Mutational analysis of a nanobody against a cyclic nucleotide-binding domain

The starting design is a 121-residue nanobody, modelled against a surface made mostly of strands and loops on its target, a cyclic nucleotide-binding domain-containing protein from Alphaproteobacteria. Every structure and binding outcome described here is computed rather than measured.

Target sequence: MHGFEEILAQHPVFKGCGQDTVDLLSGCARNEHFRAGETIFSEGDDADKVFLIREGDVAIEISAPQHEPLIVETLNAGDVLGWSWLMPPYKHMSDARALNSVRAVSLDAHCLRTKCGQNPELGYQMYQNFVPHLAARFRALRLQLLDVYGTRKG

Starting nanobody sequence: QVQLQESGGGLVQPGGSLRLSCAASGFTSGPAYLSWVRQAPGEGREWVSTIIYGNDKKYYADSVEGRFTIARDNVKNTLYLLMDSLKSDDTAVYYCARLVLISRHHLKRYWGQGTQVTVSS

A model of the two together, with the target as the first chain:
């Protein structure tokens, strides 16, 4: 199946990657679909997949004692979901919930780590591509926090 | 125009029951977090309960868990709070709130006007 090469090559997180890199990683890919309200992963789950969102909206939720579930982040097309595969202990640190119909491509985390371990130059390139997207997500999160804390409406 | 309107408040004796309703109008279909929040005289707002549109997962503050039930009716676009075993500490203005995704990365919370619940002998 070679359709994933095109999908990966067009995804913002792989912009600028060589075709050999994209072809290699397409072997880790699967199509995913989540219904509205469906839990994609839960806090504490093994981070076995990273998701490249193609369609729909995802909420990142955290729980705190005596507080409603907090939505700390929303994601949509072009965003990457499930960054915990990058960092030990490779456990999800939040819940992820489909807010509507979500279509994504998942990349198997073991497959990714194996390929990066076998080719350190590939590993470096993967982190080089992912770090700017993490930084962009941090900036977007800051704007969402301003909306929550910046309102004066009761 | 979006609107949330609560009803069903009133005066009740301790141990009694009430059902609050919150009618929503002007909201598009889509993901939302639906909540009840209360404010007692001289106090800040206290979260009571939340239900998530889609899978109807429900959350309760410890102070009301086991006594209050949150529910919704998709056809009527109405949020409910069934309050049982009411105590004087439950006296407050009860507000419904709706948190919706209005654009990419933008969540907005809408509030109703509130309904008074008074628990006294």

Residues are numbered sequentially along each chain, not by an antibody scheme. In the binder's CDR1, Tyr33 hydrogen-bonds to target Glu61. In CDR2, Ile52 lies against target Arg97 and Tyr59 against target Pro69, while framework Trp47 covers the target loop from Gln66 to Glu68. CDR3 meets target Asp57 through Leu101, Asn76 through Arg104, Thr74 through His105 and Leu107, and Glu68 through Arg109. Each round mutates the best design so far, called the parent, and is judged against it.

Round 1 introduces R109S, predicted to be a strongly affinity-reducing change. In the parent, Arg109 forms a salt bridge with target Glu68. Serine has neither the charge nor the reach to replace it, and the variant cannot be placed on the target with confidence. This ion pair therefore seems to help anchor CDR3.

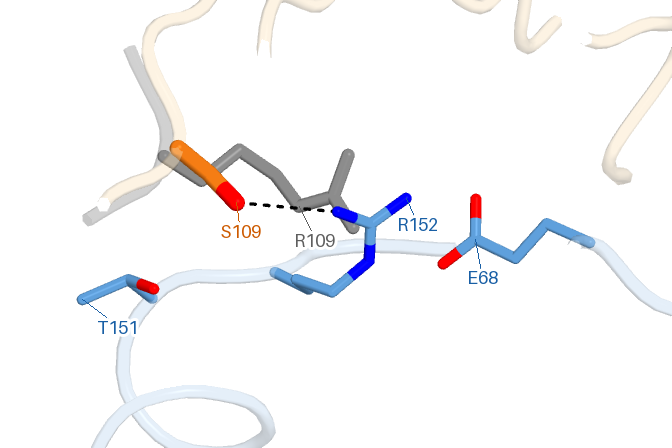
Binder mutation R109S near target Glu68, Thr151 and Arg152, with the old side chain in gray, the new one in orange and target residues in blue. In every panel, a dashed line is a polar contact in that particular model; the text counts only contacts that most of the models share.

In round 2, the binder with H105G is expected to bind about as avidly as the parent, which is retained. Binder His105 hydrogen-bonds to target Gln144 and the backbone of target Thr74. Glycine still bonds to Thr74 through its own backbone, although the Gln144 bond disappears, as does one between binder Arg104 and target Asn76. The histidine side chain appears dispensable.

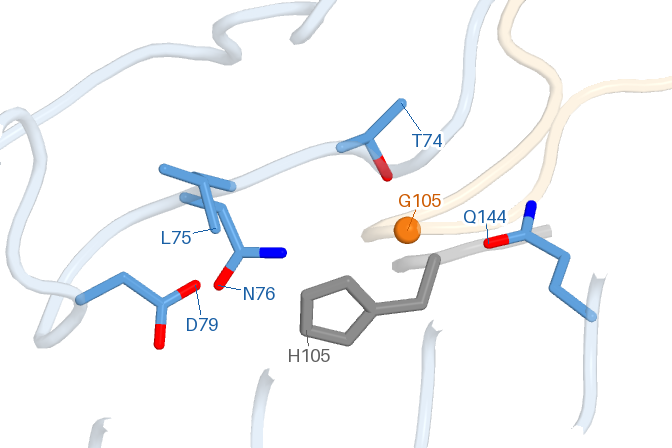
Binder mutation H105G with target Thr74, Asn76 and Gln144.

Round 3 combines L107Y/K108R, which pushes predicted binding sharply downward. Binder Leu107 rests on target Ile71 and Thr74, whereas binder Lys108 makes no lasting contact. The variant yields no reliable binding geometry. A larger, more polar tyrosine may fit poorly where leucine sat, but the effects of the two mutations cannot be separated.

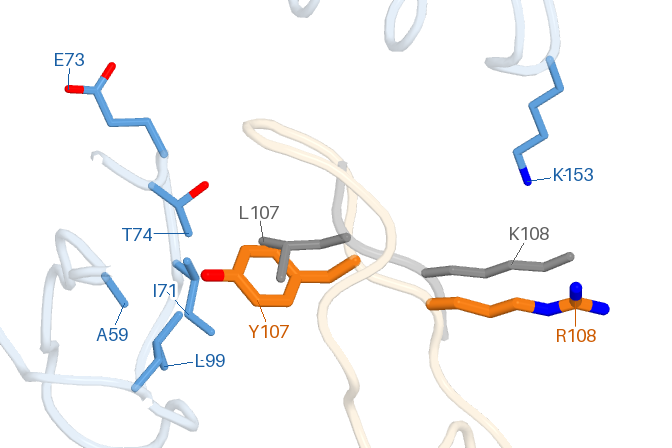
Binder mutations L107Y/K108R with target Ile71, Glu73, Thr74 and Lys153.

The Y33G variant of round 4 is predicted to bind about as strongly as the parent, and is not kept. Glycine gives up the tyrosine's hydrogen bond to target Glu61 and its packing against Glu61 and Ile71. The binder shifts, losing contacts made by its Pro31, Ser35 and Asn55, while the backbones of its Ala32 and Tyr53 gain hydrogen bonds to target Arg97. The new contacts may offset the lost ones, so an unchanged outcome can conceal a rearranged interface.

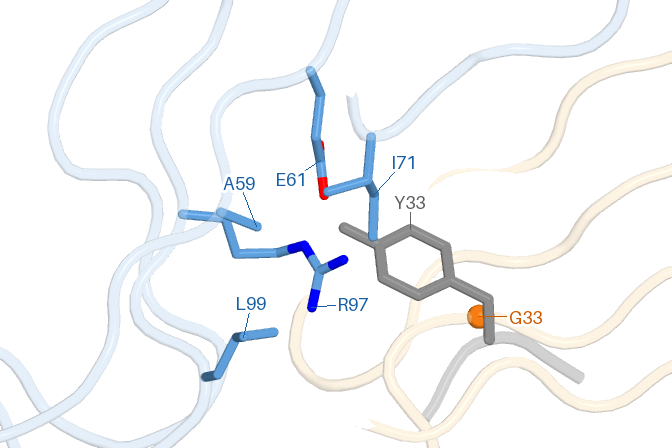
Binder mutation Y33G with target Glu61, Ile71 and Arg97.

Round 5 places Y59V on the binder: predicted binding is essentially flat, and the parent stands. Tyrosine lies against target Pro69, which the shorter valine only grazes, and binder Ser35 loses its hydrogen bond to target Glu68. Neither interaction seems essential in this background.

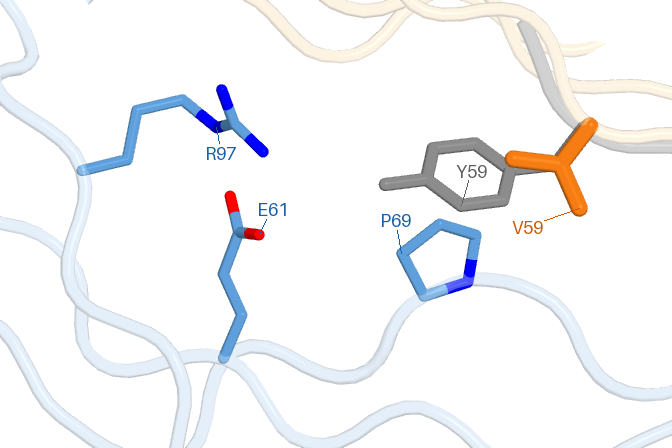
Binder mutation Y59V with target Glu61, Pro69 and Arg97.

In round 6, the model estimates that Y59V/H105L greatly diminishes binding. The parent's Tyr59 contacts target Pro69 and its His105 bonds to target Thr74 and Gln144, but no trustworthy arrangement emerges for the variant. Since Y59V alone is tolerated, suspicion falls on H105L or on the combination. Glycine is also tolerated at position 105, so placing a branched, nonpolar side chain among polar partners is a likelier difficulty than simply losing histidine.

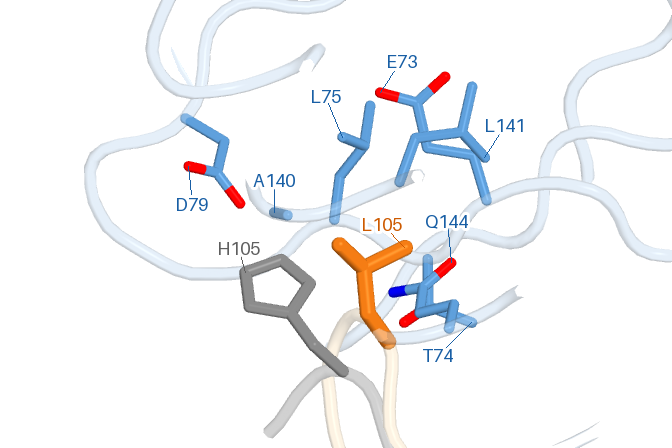
Binder mutation H105L, with the variant laid onto the parent's pose, near target Thr74, Asp79 and Gln144.

Round 7 introduces I52R, predicted to be an affinity-enhancing change. Isoleucine offers only packing against target Arg97. Arginine keeps that contact and adds salt bridges to target Glu61 and Asp95, which plausibly outweigh the repulsion from Arg97. The binder also shifts: the backbones of its Ala32 and Tyr53 bond to target Arg97 and its Tyr33 reaches target Pro69, while its Pro31 leaves target Leu99 and its Asn55 loses the bond to target Gly37. The I52R variant becomes the parent.

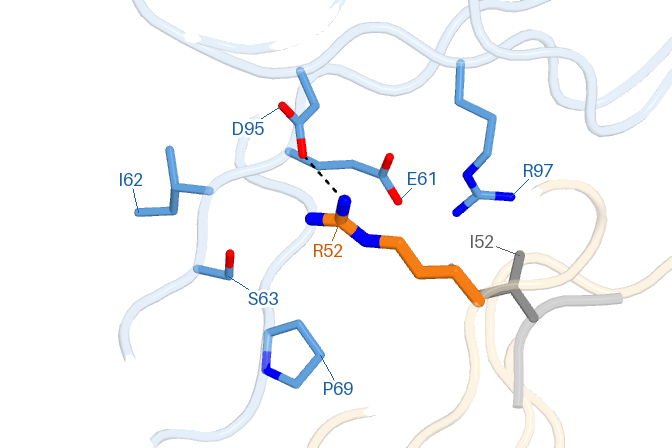
Binder mutation I52R with target Glu61, Asp95 and Arg97.

In round 8, the binder with L101P is expected to bind far less avidly than this new parent. Binder Leu101 sits against target Asp57 and Leu99, and with proline the model finds no convincing placement. Proline offers less reach and constrains the backbone, so it could disturb both the packing and the shape of CDR3.

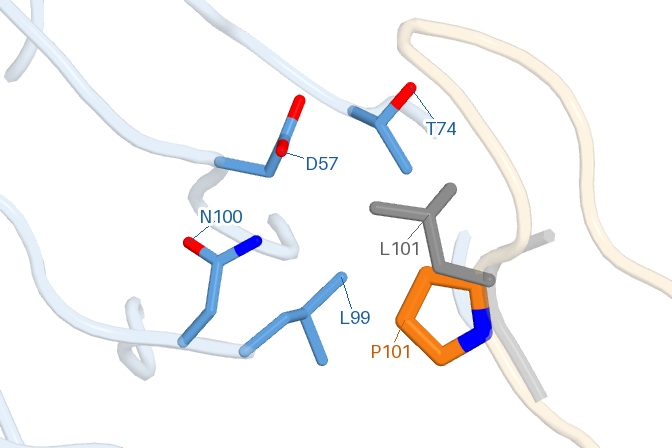
Binder mutation L101P, with the variant laid onto the parent's pose, near target Asp57, Thr74 and Leu99.

Round 9 pairs A32W/L101E, which drives predicted binding steeply downward. Binder position 32 trades its backbone bond to target Arg97 for tryptophan packing across target Asp57, Ala59, Ile71, Thr74 and Leu99. Binder Glu101 hydrogen-bonds to target Thr74, but brings a negative charge close to Asp57, where leucine had packed. Elsewhere, binder Arg104 gains a salt bridge to target Asp79, while binder Arg52 loses its bridge to Asp95. Repulsion and crowding may both contribute, despite the added contacts.

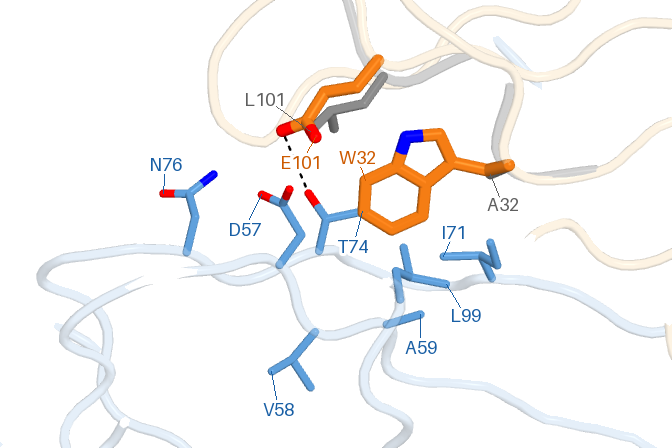
Binder mutations A32W/L101E, with the parent laid onto the new pose, near target Asp57, Ile71, Thr74 and Leu99.

The L101S variant of round 10 is predicted to bind much less strongly. Its position on the target is uncertain, and a small polar serine is unlikely to reproduce leucine's packing against target Asp57 and Leu99. Serine lacks proline's backbone constraint yet also fares badly, which points to lost nonpolar bulk as a shared cause.

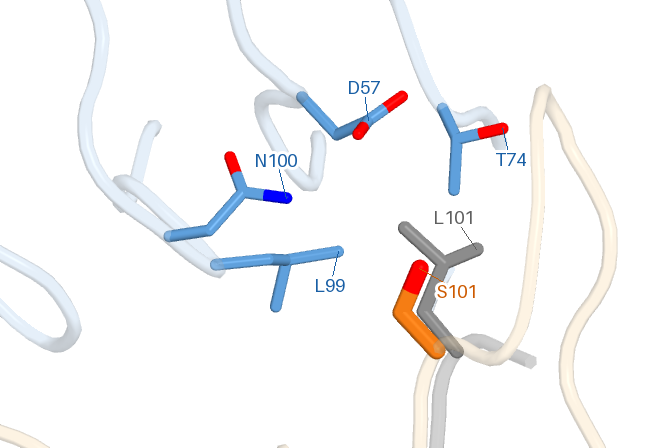
Binder mutation L101S, with the variant laid onto the parent's pose, near target Asp57, Leu99 and Asn100.

Round 11 places Y59F/L101E on the binder: predicted binding is down relative to the parent. Phenylalanine preserves the contact with target Pro69. Glutamate again approaches target Asp57, now bonding to target Thr74 and Asn76. Binder Arg104 again gains a salt bridge to target Asp79 as binder Arg52 loses its bridge to Asp95. Exchanging leucine's packing for an unfavorable charge is the more plausible cause, though neither mutation is tested alone.

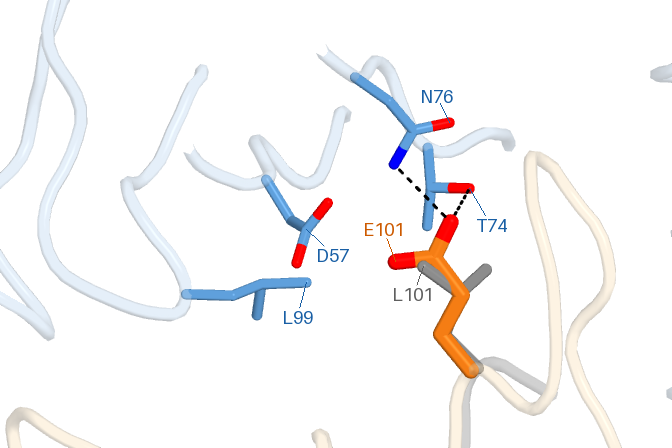
Binder mutation L101E, with the parent laid onto the new pose, near target Asp57, Thr74 and Asn76.

In round 12, the model estimates that A32S greatly diminishes binding. The backbone hydrogen bond from binder Ala32 to target Arg97 gives way to glancing contacts with target Ile71, Arg97 and Leu99, while the binder's own Leu99 settles against Ile71. A hydroxyl may be unwelcome on this partly nonpolar surface, but these modest changes do not explain so large an effect.

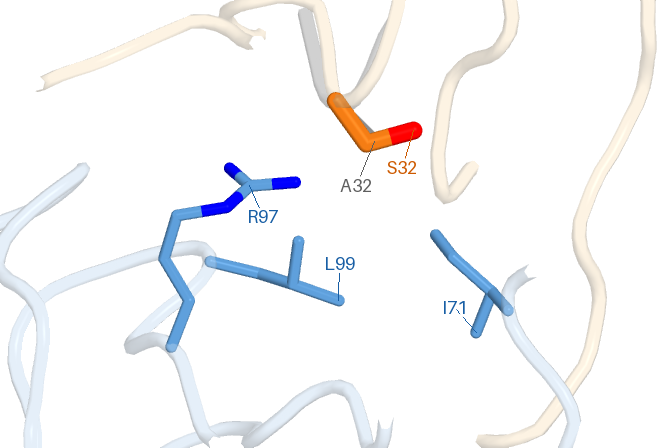
Binder mutation A32S with target Ile71, Arg97 and Leu99.

Round 13 introduces S29N/N55D, predicted to be an affinity-enhancing change. Binder position 29 has no persistent target contact before or after. At binder position 55, asparagine's hydrogen bond to target Thr39 is replaced by a salt bridge from aspartate to target Arg97, while binder Ala32 loses its backbone bond to that arginine. The new charge pair is a reasonable explanation, especially with binder Arg52 close to Arg97, but a contribution from S29N cannot be excluded. Both mutations join I52R in the parent.

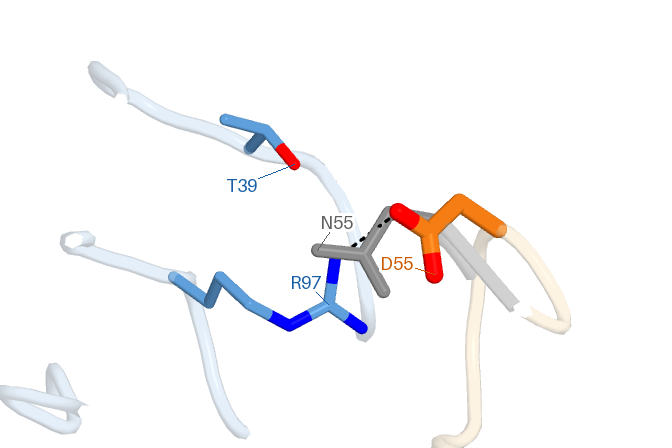
Binder mutation N55D with target Thr39 and Arg97.

In round 14, the binder with D55P/R104L is expected to bind far less avidly than the parent. These mutations remove the aspartate that pairs with target Arg97 and the arginine that lies against target Asn76, and no dependable model of the complex results. Lost charge pairing, a stiffened CDR2 or a poorer match to polar Asn76 could each be responsible.

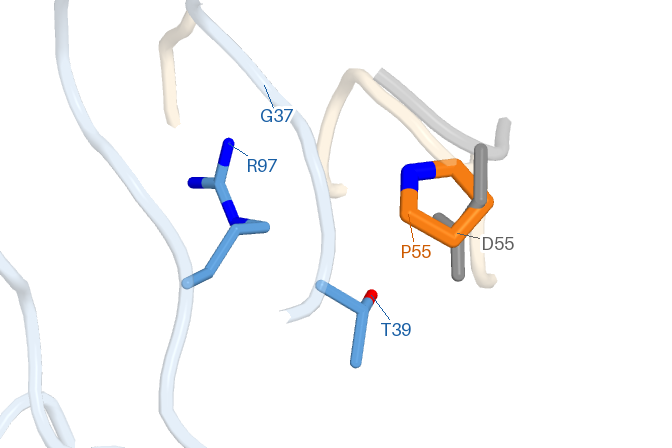
Binder mutation D55P with target Gly37, Thr39 and Arg97.

Round 15 makes the mutation R52E, which pushes predicted binding sharply downward. Glutamate gains a salt bridge to target Arg97, but forfeits arginine's bridges to target Glu61 and Asp95 and sits close to the like charge of Glu61. Binder Asp55 also loses its bridge to Arg97, although binder Ala32 regains its backbone bond. Position 52 thus appears better suited to complementing the target's acids than its arginine.

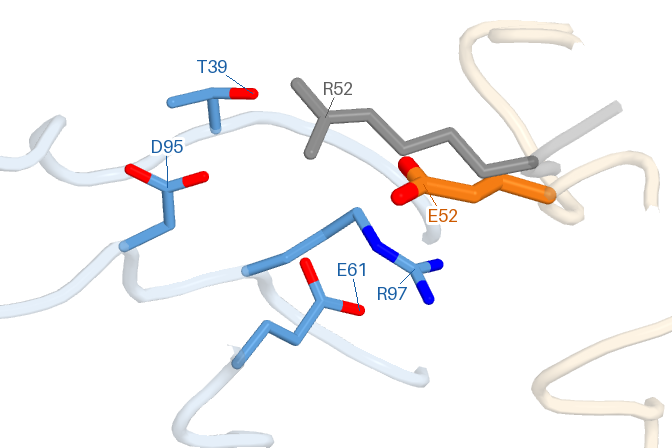
Binder mutation R52E with target Glu61, Asp95 and Arg97.

The best design overall is the round 13 variant, carrying S29N/I52R/N55D. It is predicted to bind far better than the starting design, and its interface is modelled with moderate confidence.

Final nanobody sequence: QVQLQESGGGLVQPGGSLRLSCAASGFTNGPAYLSWVRQAPGEGREWVSTIRYGDDKKYYADSVEGRFTIARDNVKNTLYLLMDSLKSDDTAVYYCARLVLISRHHLKRYWGQGTQVTVSS

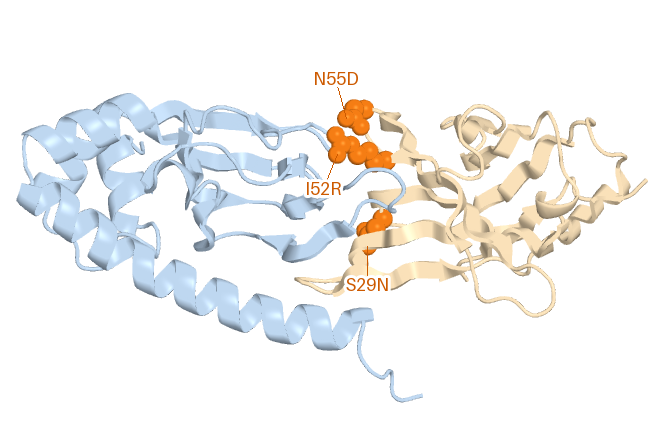
The final complex, with the target in pale blue, the binder in pale orange and the side chains changed by S29N/I52R/N55D as orange spheres.

Taken together, the predictions favor a binder that matches this target's charges position by position. They favor arginine at binder position 52 to reach target Glu61 and Asp95, and arginine at 109 to pair with target Glu68. Aspartate at 55, facing target Arg97, fits the same pattern, although its benefit is seen only alongside S29N. Nonpolar packing appears best served by leucine at binder position 101, against target Asp57 and Leu99, and probably by leucine at 107, against target Ile71 and Thr74. A small alanine is preferred at binder position 32.

Binder Tyr33, Tyr59 and His105 also line the interface, but each tolerates a smaller residue when changed alone in the starting design. The predictions disfavor serine at binder positions 32, 101 or 109, proline at 101 and glutamate at 52. Less certainly, because the evidence comes from paired mutations, they also argue against an acid at 101 beside target Asp57, added bulk at 32 or 107, proline at 55, and leucine at 104 or 105.